A tryptophan on a β-strand is the landmark of this site on the target, a VOC domain-containing protein. Near it lie phenylalanines and a loop methionine, with polar and acidic residues further along. The binder was a 118-residue nanobody.

Target sequence: MELGAFSVSLTVKDINKSKAFYENLGFQSFGGDPEQHWLIMKNGSCVIGLFQGMFEQNILTFNPGWNQEAENMDWFTDVRDLQKQLKEKGIKILSEADEAGEGPESFTIEDPDGNPILIDQHR

Starting nanobody: QVQLVESGGGLVQAGGSLRLSCAASGSTSSVFLYGWYRQAPGKERELVAAILNKIGETYYADSVKGRFTISRDNAKNTVYLQMNSLKPEDTAVYYCAALSLSYNKQYWGQGTQVTVSS

Modelled complex:
């Protein structure tokens, strides 16, 4: 099972302070706008999102159909098929993707410790 | 594209209540979170409340905690801001926003005026 690109969406208190911290770790801005209180940063294949004052729990995020460069892959498992496969394995889907249609959609799950996981297809 | 239309603003006395609505349309499945922002005269636009689209977790600025409640009606694709115990300091234009990571963009409504008289 391939889930696509991986990132962690981090809740932060001061996005400019956090941006500077991760820049010292070799991260560079990749998307977003810190004046709008959100920023996507990369260091090689490592991707993080910084979100100031928008949620309290950090979120593990997977993007079906994207590689770590946010480029479309030629082959991938659609998010709706991933949802079906996880249901067959007995994993509870907390907020379901609409199984009709194609293109962008998402669903959420939690690990056994309640850590939120977002499966978020952008294509 | 995501389109947002706010409604529900108006004039209210201090201590009163208003409920703002934000009707969302278009590519709403791409939205990571919805937010209500406000901008008072001479001030920067500030995030007041947010709700994660799929996860449903809510977040509030300290200045409104306990007085404002953000919620969502999935069937109507509508986000609400219930504003209670209003103060003159809450006077501002309120904007609905949708953050889409897919489009690397934040979408904005046109805003609705809330005026709280003392």
């Amino acid at each position: 099972m391939e889930l696509g690109a991986f990132s962690v969406s981090l809740t932060v208190k001061d996005i400019n302070k956090s941006k500077a911290f991760y820049e010292n770790l070799g991260f560079q801005s990749f998307g977003g706008d810190p004046e709008q209180h959100w920023l996507i940063m990369k260091n090689g294949s490592c991707v993080i999102g910084l979100f100031q004052g928008m949620f309290e729990q950090n979120i593990l995020t997977f993007n079906p159909g994207w590689n770590q460069e946010a480029e479309n892959m030629d082959w991938f498992t659609d998010v709706r098929d991933l949802q079906k496969q996880l249901k067959e394995k007995g994993i509870k889907i907390l907020s379901e993707a609409d199984e009709a249609g194609e293109g962008p959609e998402s669903f959420t799950i939690e690990d056994p410790d309640g850590n939120p996981i977002l499966i978020d297809q952008h294509r | 594209q995501v389109q947002l239309v706010e409604s529900g603003g108006g004039l209210v006395q201090a201590g009163g209540s208003l409920r703002l609505s934000c009707a969302a349309s278009g590519s709403t499945s791409s939205v990571f979170l919805y937010g209500w922002y406000r901008q008072a005269p001479g001030k920067e636009r500030e995030l007041v409340a947010a709700i994660l689209n799929k996860i449903g977790e809510t977040y509030y600025a300290d200045s409104v905690k306990g007085r404002f409640t953000i919620s969502r009606d999935n069937a109507k694709n509508t986000v609400y801001l219930q504003m209670n115990s209003l103060k003159p300091e809450d006077t501002a234009v309120y904007y609905c926003a949708a953050l889409s990571l897919s489009y690397n963009k934040q979408y904005w409504g046109q805003g609705t005026q809330v005026t709280v008289s003392s």

All structures and outcomes here were computed, and none was confirmed by experiment. Numbering runs sequentially along each chain, not by an antibody scheme. Every mutation was in the binder, and each round was built on and compared with the best design so far.

## Round 1: Phe32Trp

The CDR1 variant Phe32Trp was predicted to bind about as tightly as the starting design. The binder's Phe32 sat against the target's Phe51, Phe55, Ile59 and Leu118. Tryptophan kept these neighbours and reached target Ser9, but the binder's CDR2 lost some contacts. The larger ring apparently fitted without adding much, so phenylalanine stayed.

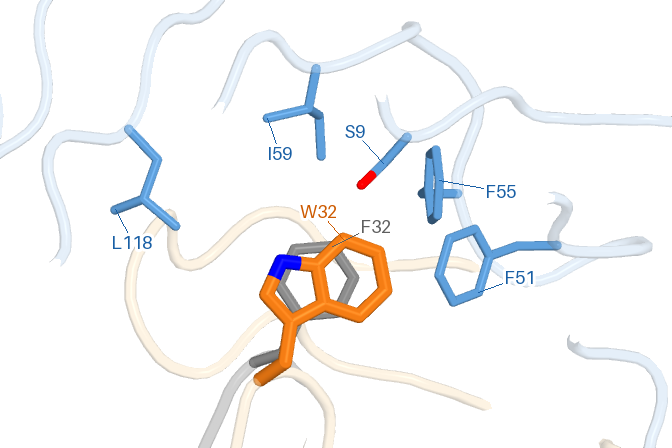
Phe32Trp, with the old side chain gray, the new one orange, and target residues including Phe51, Phe55 and Ile59 blue. Only one of the repeated predictions is pictured each time, with dashes for its possible hydrogen bonds; the text goes by what most predictions agree on, which may be fewer bonds.

## Round 2: Gln106Asn

Gln106Asn, in CDR3, left predicted binding essentially unchanged. Glutamine only grazed the target's Gln36 and Trp38, whereas the shorter asparagine hydrogen-bonded to both. Such bonds may do little more than replace bonds to water. The mutation was not kept.

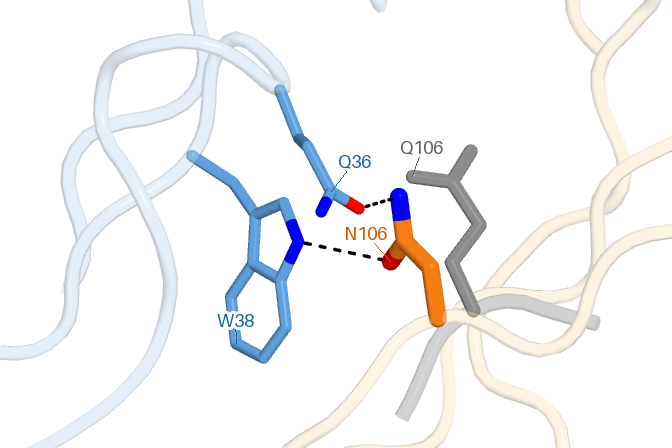
Gln106Asn beside target Gln36 and Trp38.

## Round 3: Phe32Lys

According to the model, Phe32Lys sharply decreased binding, and it was dropped. The variant could not be placed reliably, so there were no new contacts to read. Putting a charge where a ring had nestled among hydrophobic target residues was probably too costly.

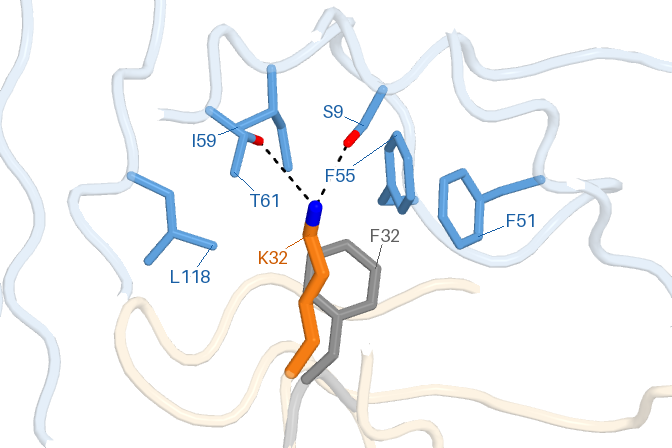
Phe32Lys with target Phe51, Phe55, Ile59 and Leu118.

## Round 4: Leu101Tyr

The Leu101Tyr complex was predicted to be about as tight as the starting one. Like leucine, this CDR3 tyrosine lay against the target's Trp38 and Phe51. It also reached target Ile40 and hydrogen-bonded to Ser7 and Ser9. Meanwhile, the binder's Lys54 switched its salt bridge from target Glu105 to Asp120. With no net gain, leucine stayed.

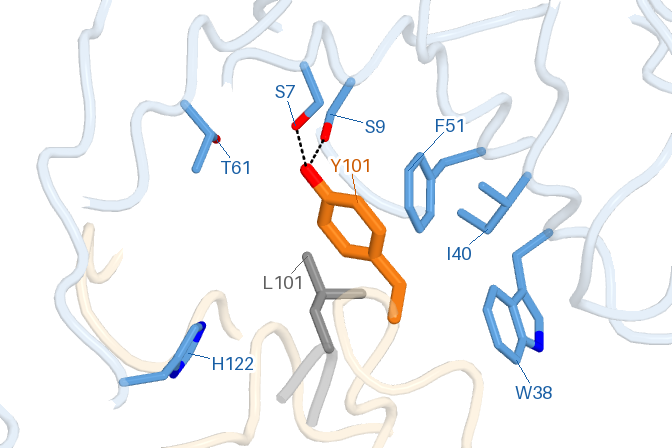
Leu101Tyr among target Ser7, Ser9, Trp38, Ile40 and Phe51.

## Round 5: Leu99Ile and Lys105Thr

Together, the CDR3 mutations Leu99Ile and Lys105Thr strengthened predicted binding. Position 99 stayed on the target's Trp38 but traded Phe51 for Met54, while position 105 merely brushed Trp38 before and after. The binder's Leu52 also gained contact with target Ile59. Hydrophobic packing may have improved, though neither mutation can be credited alone. Both were carried forward.

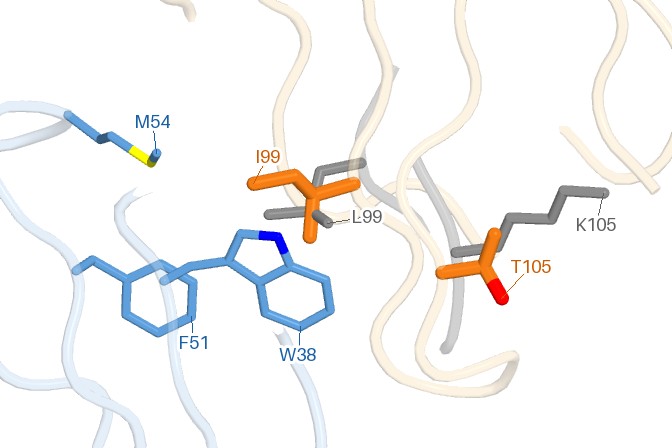
Leu99Ile and Lys105Thr near target Trp38, Phe51 and Met54.

## Round 6: Phe32Leu and Leu101Ile

In the model, Phe32Leu with Leu101Ile greatly decreased binding. Leucine at 32 kept only Phe51 of its target partners, and isoleucine at 101 hardly reached the target's Trp38, Ile40 and Phe51. Both were still hydrophobic, which suggests that size and shape mattered too. Their shares of the loss could not be separated, and neither was kept.

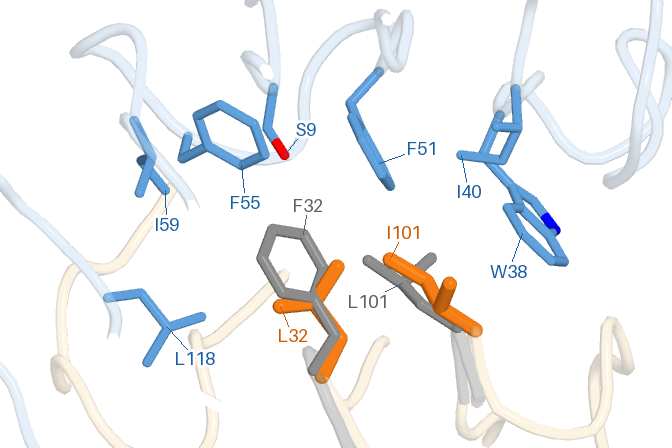
Phe32Leu and Leu101Ile with target Trp38, Phe51, Phe55 and Ile59.

## Round 7: Lys54Gln and Glu57Gln

The variant carrying Lys54Gln and Glu57Gln in CDR2 was expected to bind less tightly than the best design so far. Lysine had rested on the target's Ser106 and Leu118, and its replacement hydrogen-bonded to Ser95 and Ser106. Position 57 lost target Phe55 but gained hydrogen bonds to target Gln57. These contacts did not readily explain the decline, and the pair was discarded.

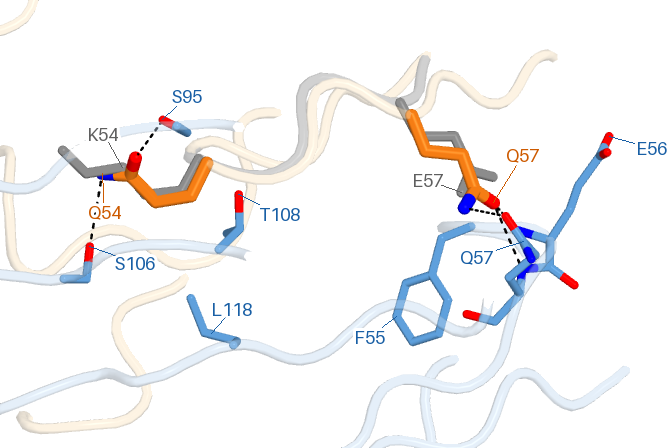
Lys54Gln and Glu57Gln with target Phe55, Glu56, Gln57, Ser95 and Ser106.

## Round 8: Asn104Leu

Asn104Leu, in CDR3, was predicted to strengthen binding. Asparagine had touched the target's Gly31 and hydrogen-bonded to the Gly32 backbone. Leucine gave up that bond and settled against target Phe30, Gly31 and Ile40, while the binder's Leu101 also reached Ile40. Covering this nonpolar patch was probably worth more than the bond. The mutation joined the best design so far.

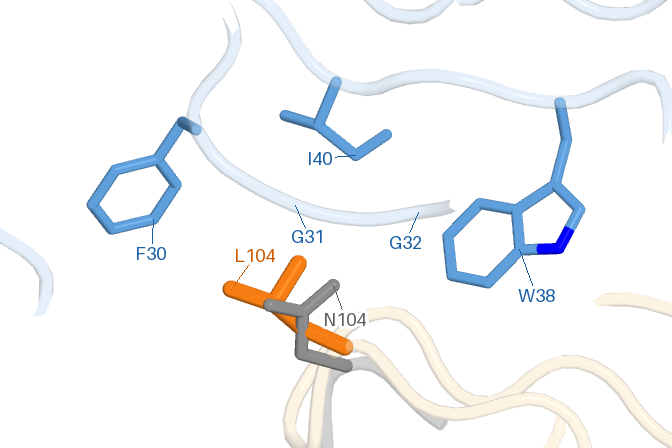
Asn104Leu against target Phe30, Gly31, Gly32 and Ile40.

## Round 9: Glu57Gln

The model showed binding largely unaffected by Glu57Gln alone. Glutamine kept the hydrogen bond to the backbone of target Glu56 and added bonds to target Gln57, but left Phe55. The binder's Leu101 and Leu104 also lost target Ile40. Gains and losses may have cancelled, and glutamate stayed.

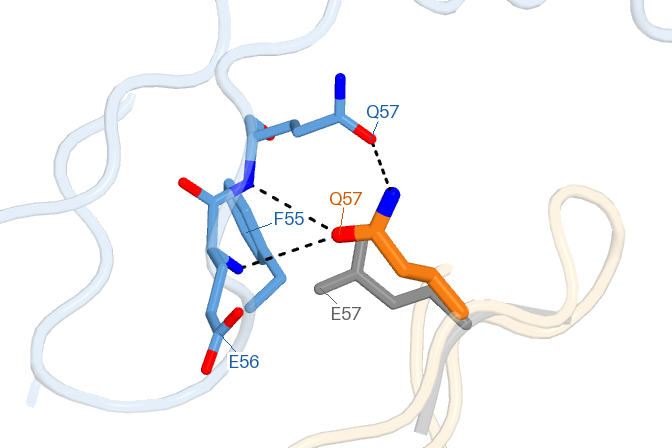
Glu57Gln beside target Phe55, Glu56 and Gln57.

## Round 10: Leu101Ser

The Leu101Ser complex was predicted to be far weaker than that of the best design so far. Leucine had covered the target's Trp38, Ile40 and Phe51, while serine made no lasting contact. Since tyrosine had been tolerated here, the likely requirement was enough bulk to cover that hydrophobic surface. Serine was rejected.

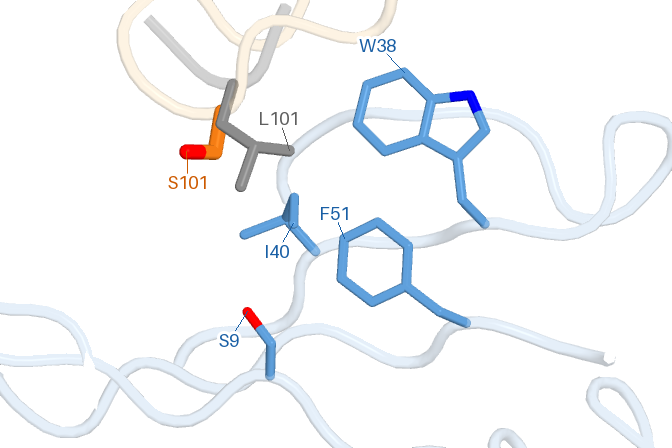
Leu101Ser facing target Trp38, Ile40 and Phe51.

## Round 11: Gln106Leu

The CDR3 mutation Gln106Leu strengthened computed binding and was carried forward. In this background, glutamine lay against the target's Gln36 and Trp38 and hydrogen-bonded to Trp38. Leucine kept the packing without the bond, and the binder's Lys54 gained backbone hydrogen bonds to target Glu96 and Ser106. Given asparagine's neutral result, nonpolar contact with the tryptophan seemed more useful than hydrogen bonding.

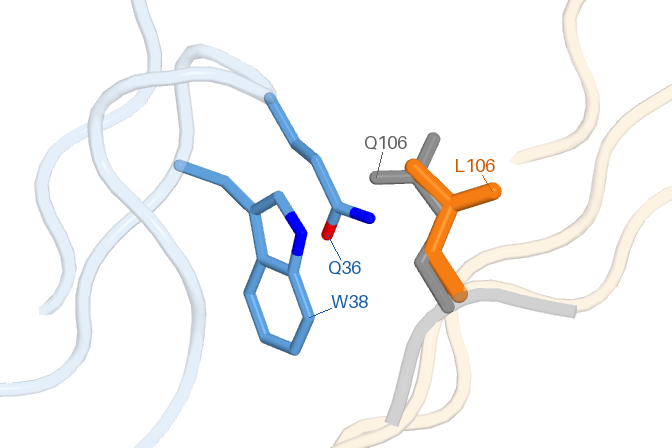
Gln106Leu beside target Gln36 and Trp38.

## Round 12: Lys54Gln

According to the model, Lys54Gln by itself decreased binding. Here lysine lay along the target's Ser95, Ser106, Thr108 and Leu118, hydrogen-bonded to the Glu96 and Ser106 backbones, and formed a salt bridge with Glu105. Glutamine bonded to both serines but lost Glu96, Glu105 and Thr108. A long, positive side chain probably suited this acidic neighbourhood better, so lysine stayed.

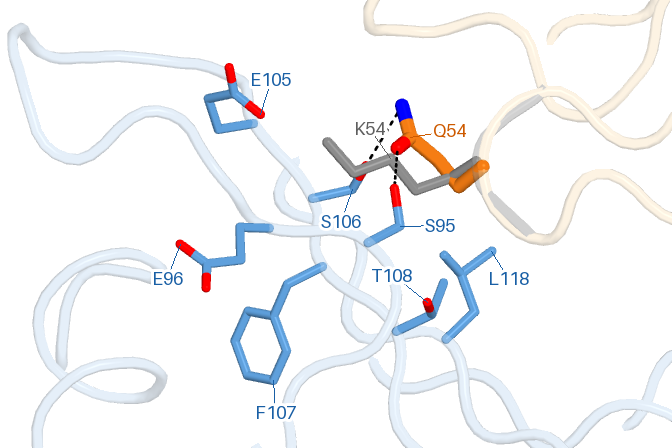
Lys54Gln among target Ser95, Glu96, Glu105, Ser106 and Thr108.

## Round 13: Lys54Gln and Glu57Gln

On the updated background, the Lys54Gln and Glu57Gln variant was again predicted to bind less tightly. Position 54 lost the salt bridge to target Glu105, and position 57 exchanged target Phe55 for a hydrogen bond to target Gln57. Lys54Gln alone had done comparable harm, so it could account for the result. Neither mutation was kept.

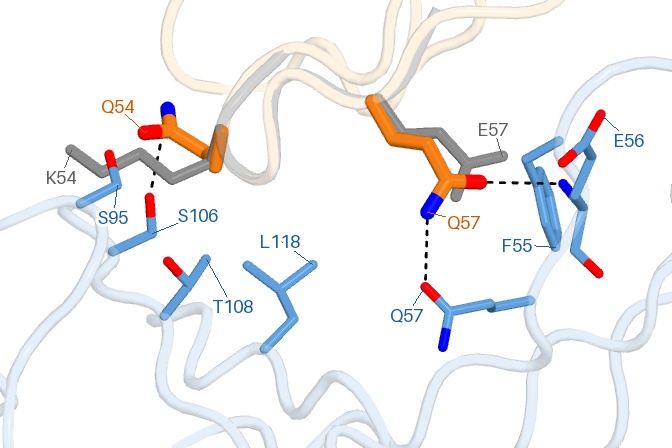
Lys54Gln and Glu57Gln near target Phe55, Gln57, Ser95 and Ser106.

## Round 14: Glu57Gln and Leu101Ser

Glu57Gln in CDR2 with Leu101Ser in CDR3 greatly weakened predicted binding. This time position 57 held on to target Phe55, but position 101 came away from the target's Trp38 and Phe51. Round 10 pointed to serine as the likely main cause. The pair was dropped.

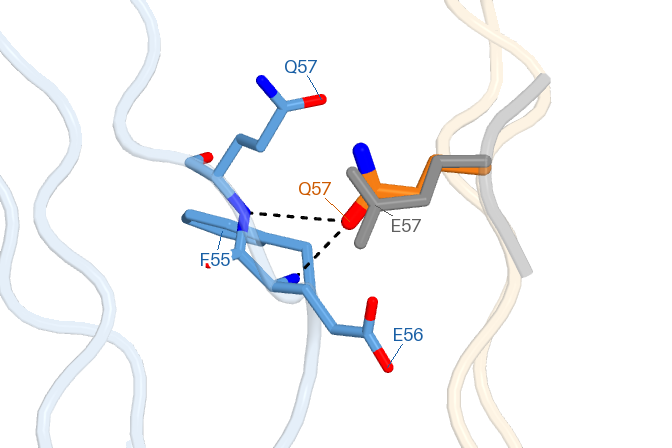
Glu57Gln with target Phe55, Glu56 and Gln57.

## Round 15: Glu57Gln

Modelled alone on this background, Glu57Gln decreased binding and was not kept. As in round 9, it traded target Phe55 for hydrogen bonds to target Gln57, and the binder's Lys54 lost target Leu118. The contacts gave no clear reason why a once neutral mutation now hurt.

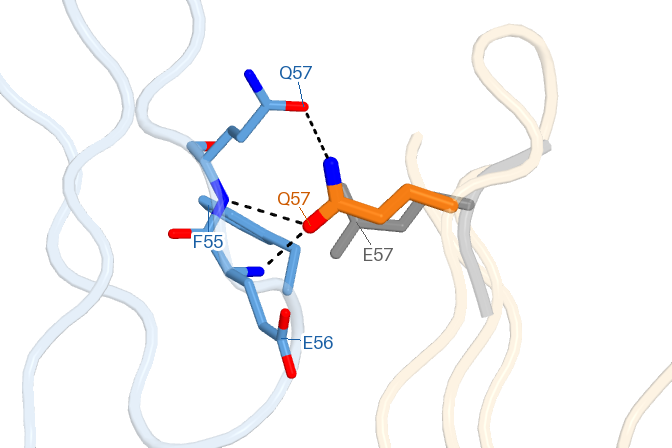
Glu57Gln next to target Phe55, Glu56 and Gln57.

## Round 16: Leu101Ser

The Leu101Ser variant was predicted to bind far less tightly than the best design so far, and it was rejected. Serine found a hydrogen bond to the target's His122, but that apparently could not replace leucine's packing against Trp38 and Phe51.

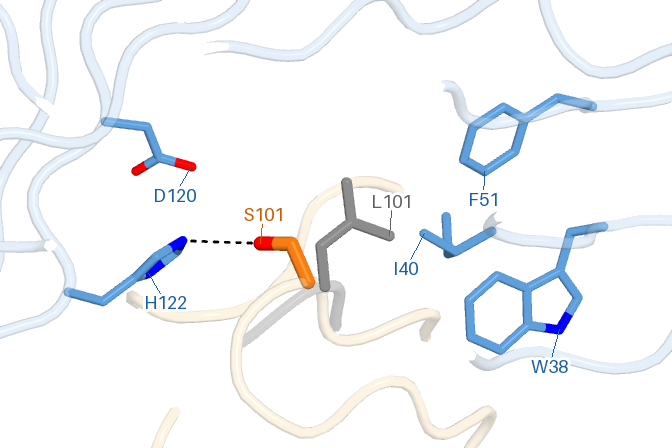
Leu101Ser with target Trp38, Phe51 and His122.

## What the target wants from a binder

The best design overall came from round 11 and carried Leu99Ile, Asn104Leu, Lys105Thr and Gln106Leu, all in CDR3. It had a confidently modelled interface and was predicted to bind far more tightly than the start.

Final nanobody: QVQLVESGGGLVQAGGSLRLSCAASGSTSSVFLYGWYRQAPGKERELVAAILNKIGETYYADSVKGRFTISRDNAKNTVYLQMNSLKPEDTAVYYCAAISLSYLTLYWGQGTQVTVSS

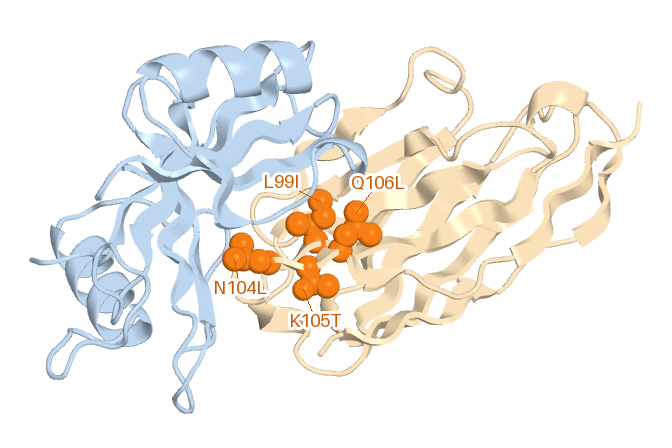
The final complex, with the target pale blue, the binder pale orange and the mutated side chains as orange spheres.

The predictions favor broad hydrophobic coverage. Binder position 32 was best served by an aromatic ring against the target's Phe51, Phe55, Ile59 and Leu118. Position 101 needed leucine or tyrosine over target Trp38 and Phe51. Leucine was preferred at 104, against target Phe30 and Ile40, and at 106, against Trp38. The binder's Ile99 and Thr105 were supported only as a pair.

In CDR2, the predictions favor keeping Lys54 near target Glu105, and Glu57 beside the target's Phe55 and Glu56. The binder's Leu33, Leu47, Ala50 and Tyr59 lay against target Met54, and its Leu52 and Ile55 against Ile59, but these were never varied.

The predictions argue against a charge at binder position 32, a small polar residue at 101, and the Phe32Leu and Leu101Ile combination. They also discourage giving up packing for hydrogen bonds, since extra bonds repeatedly brought no predicted gain.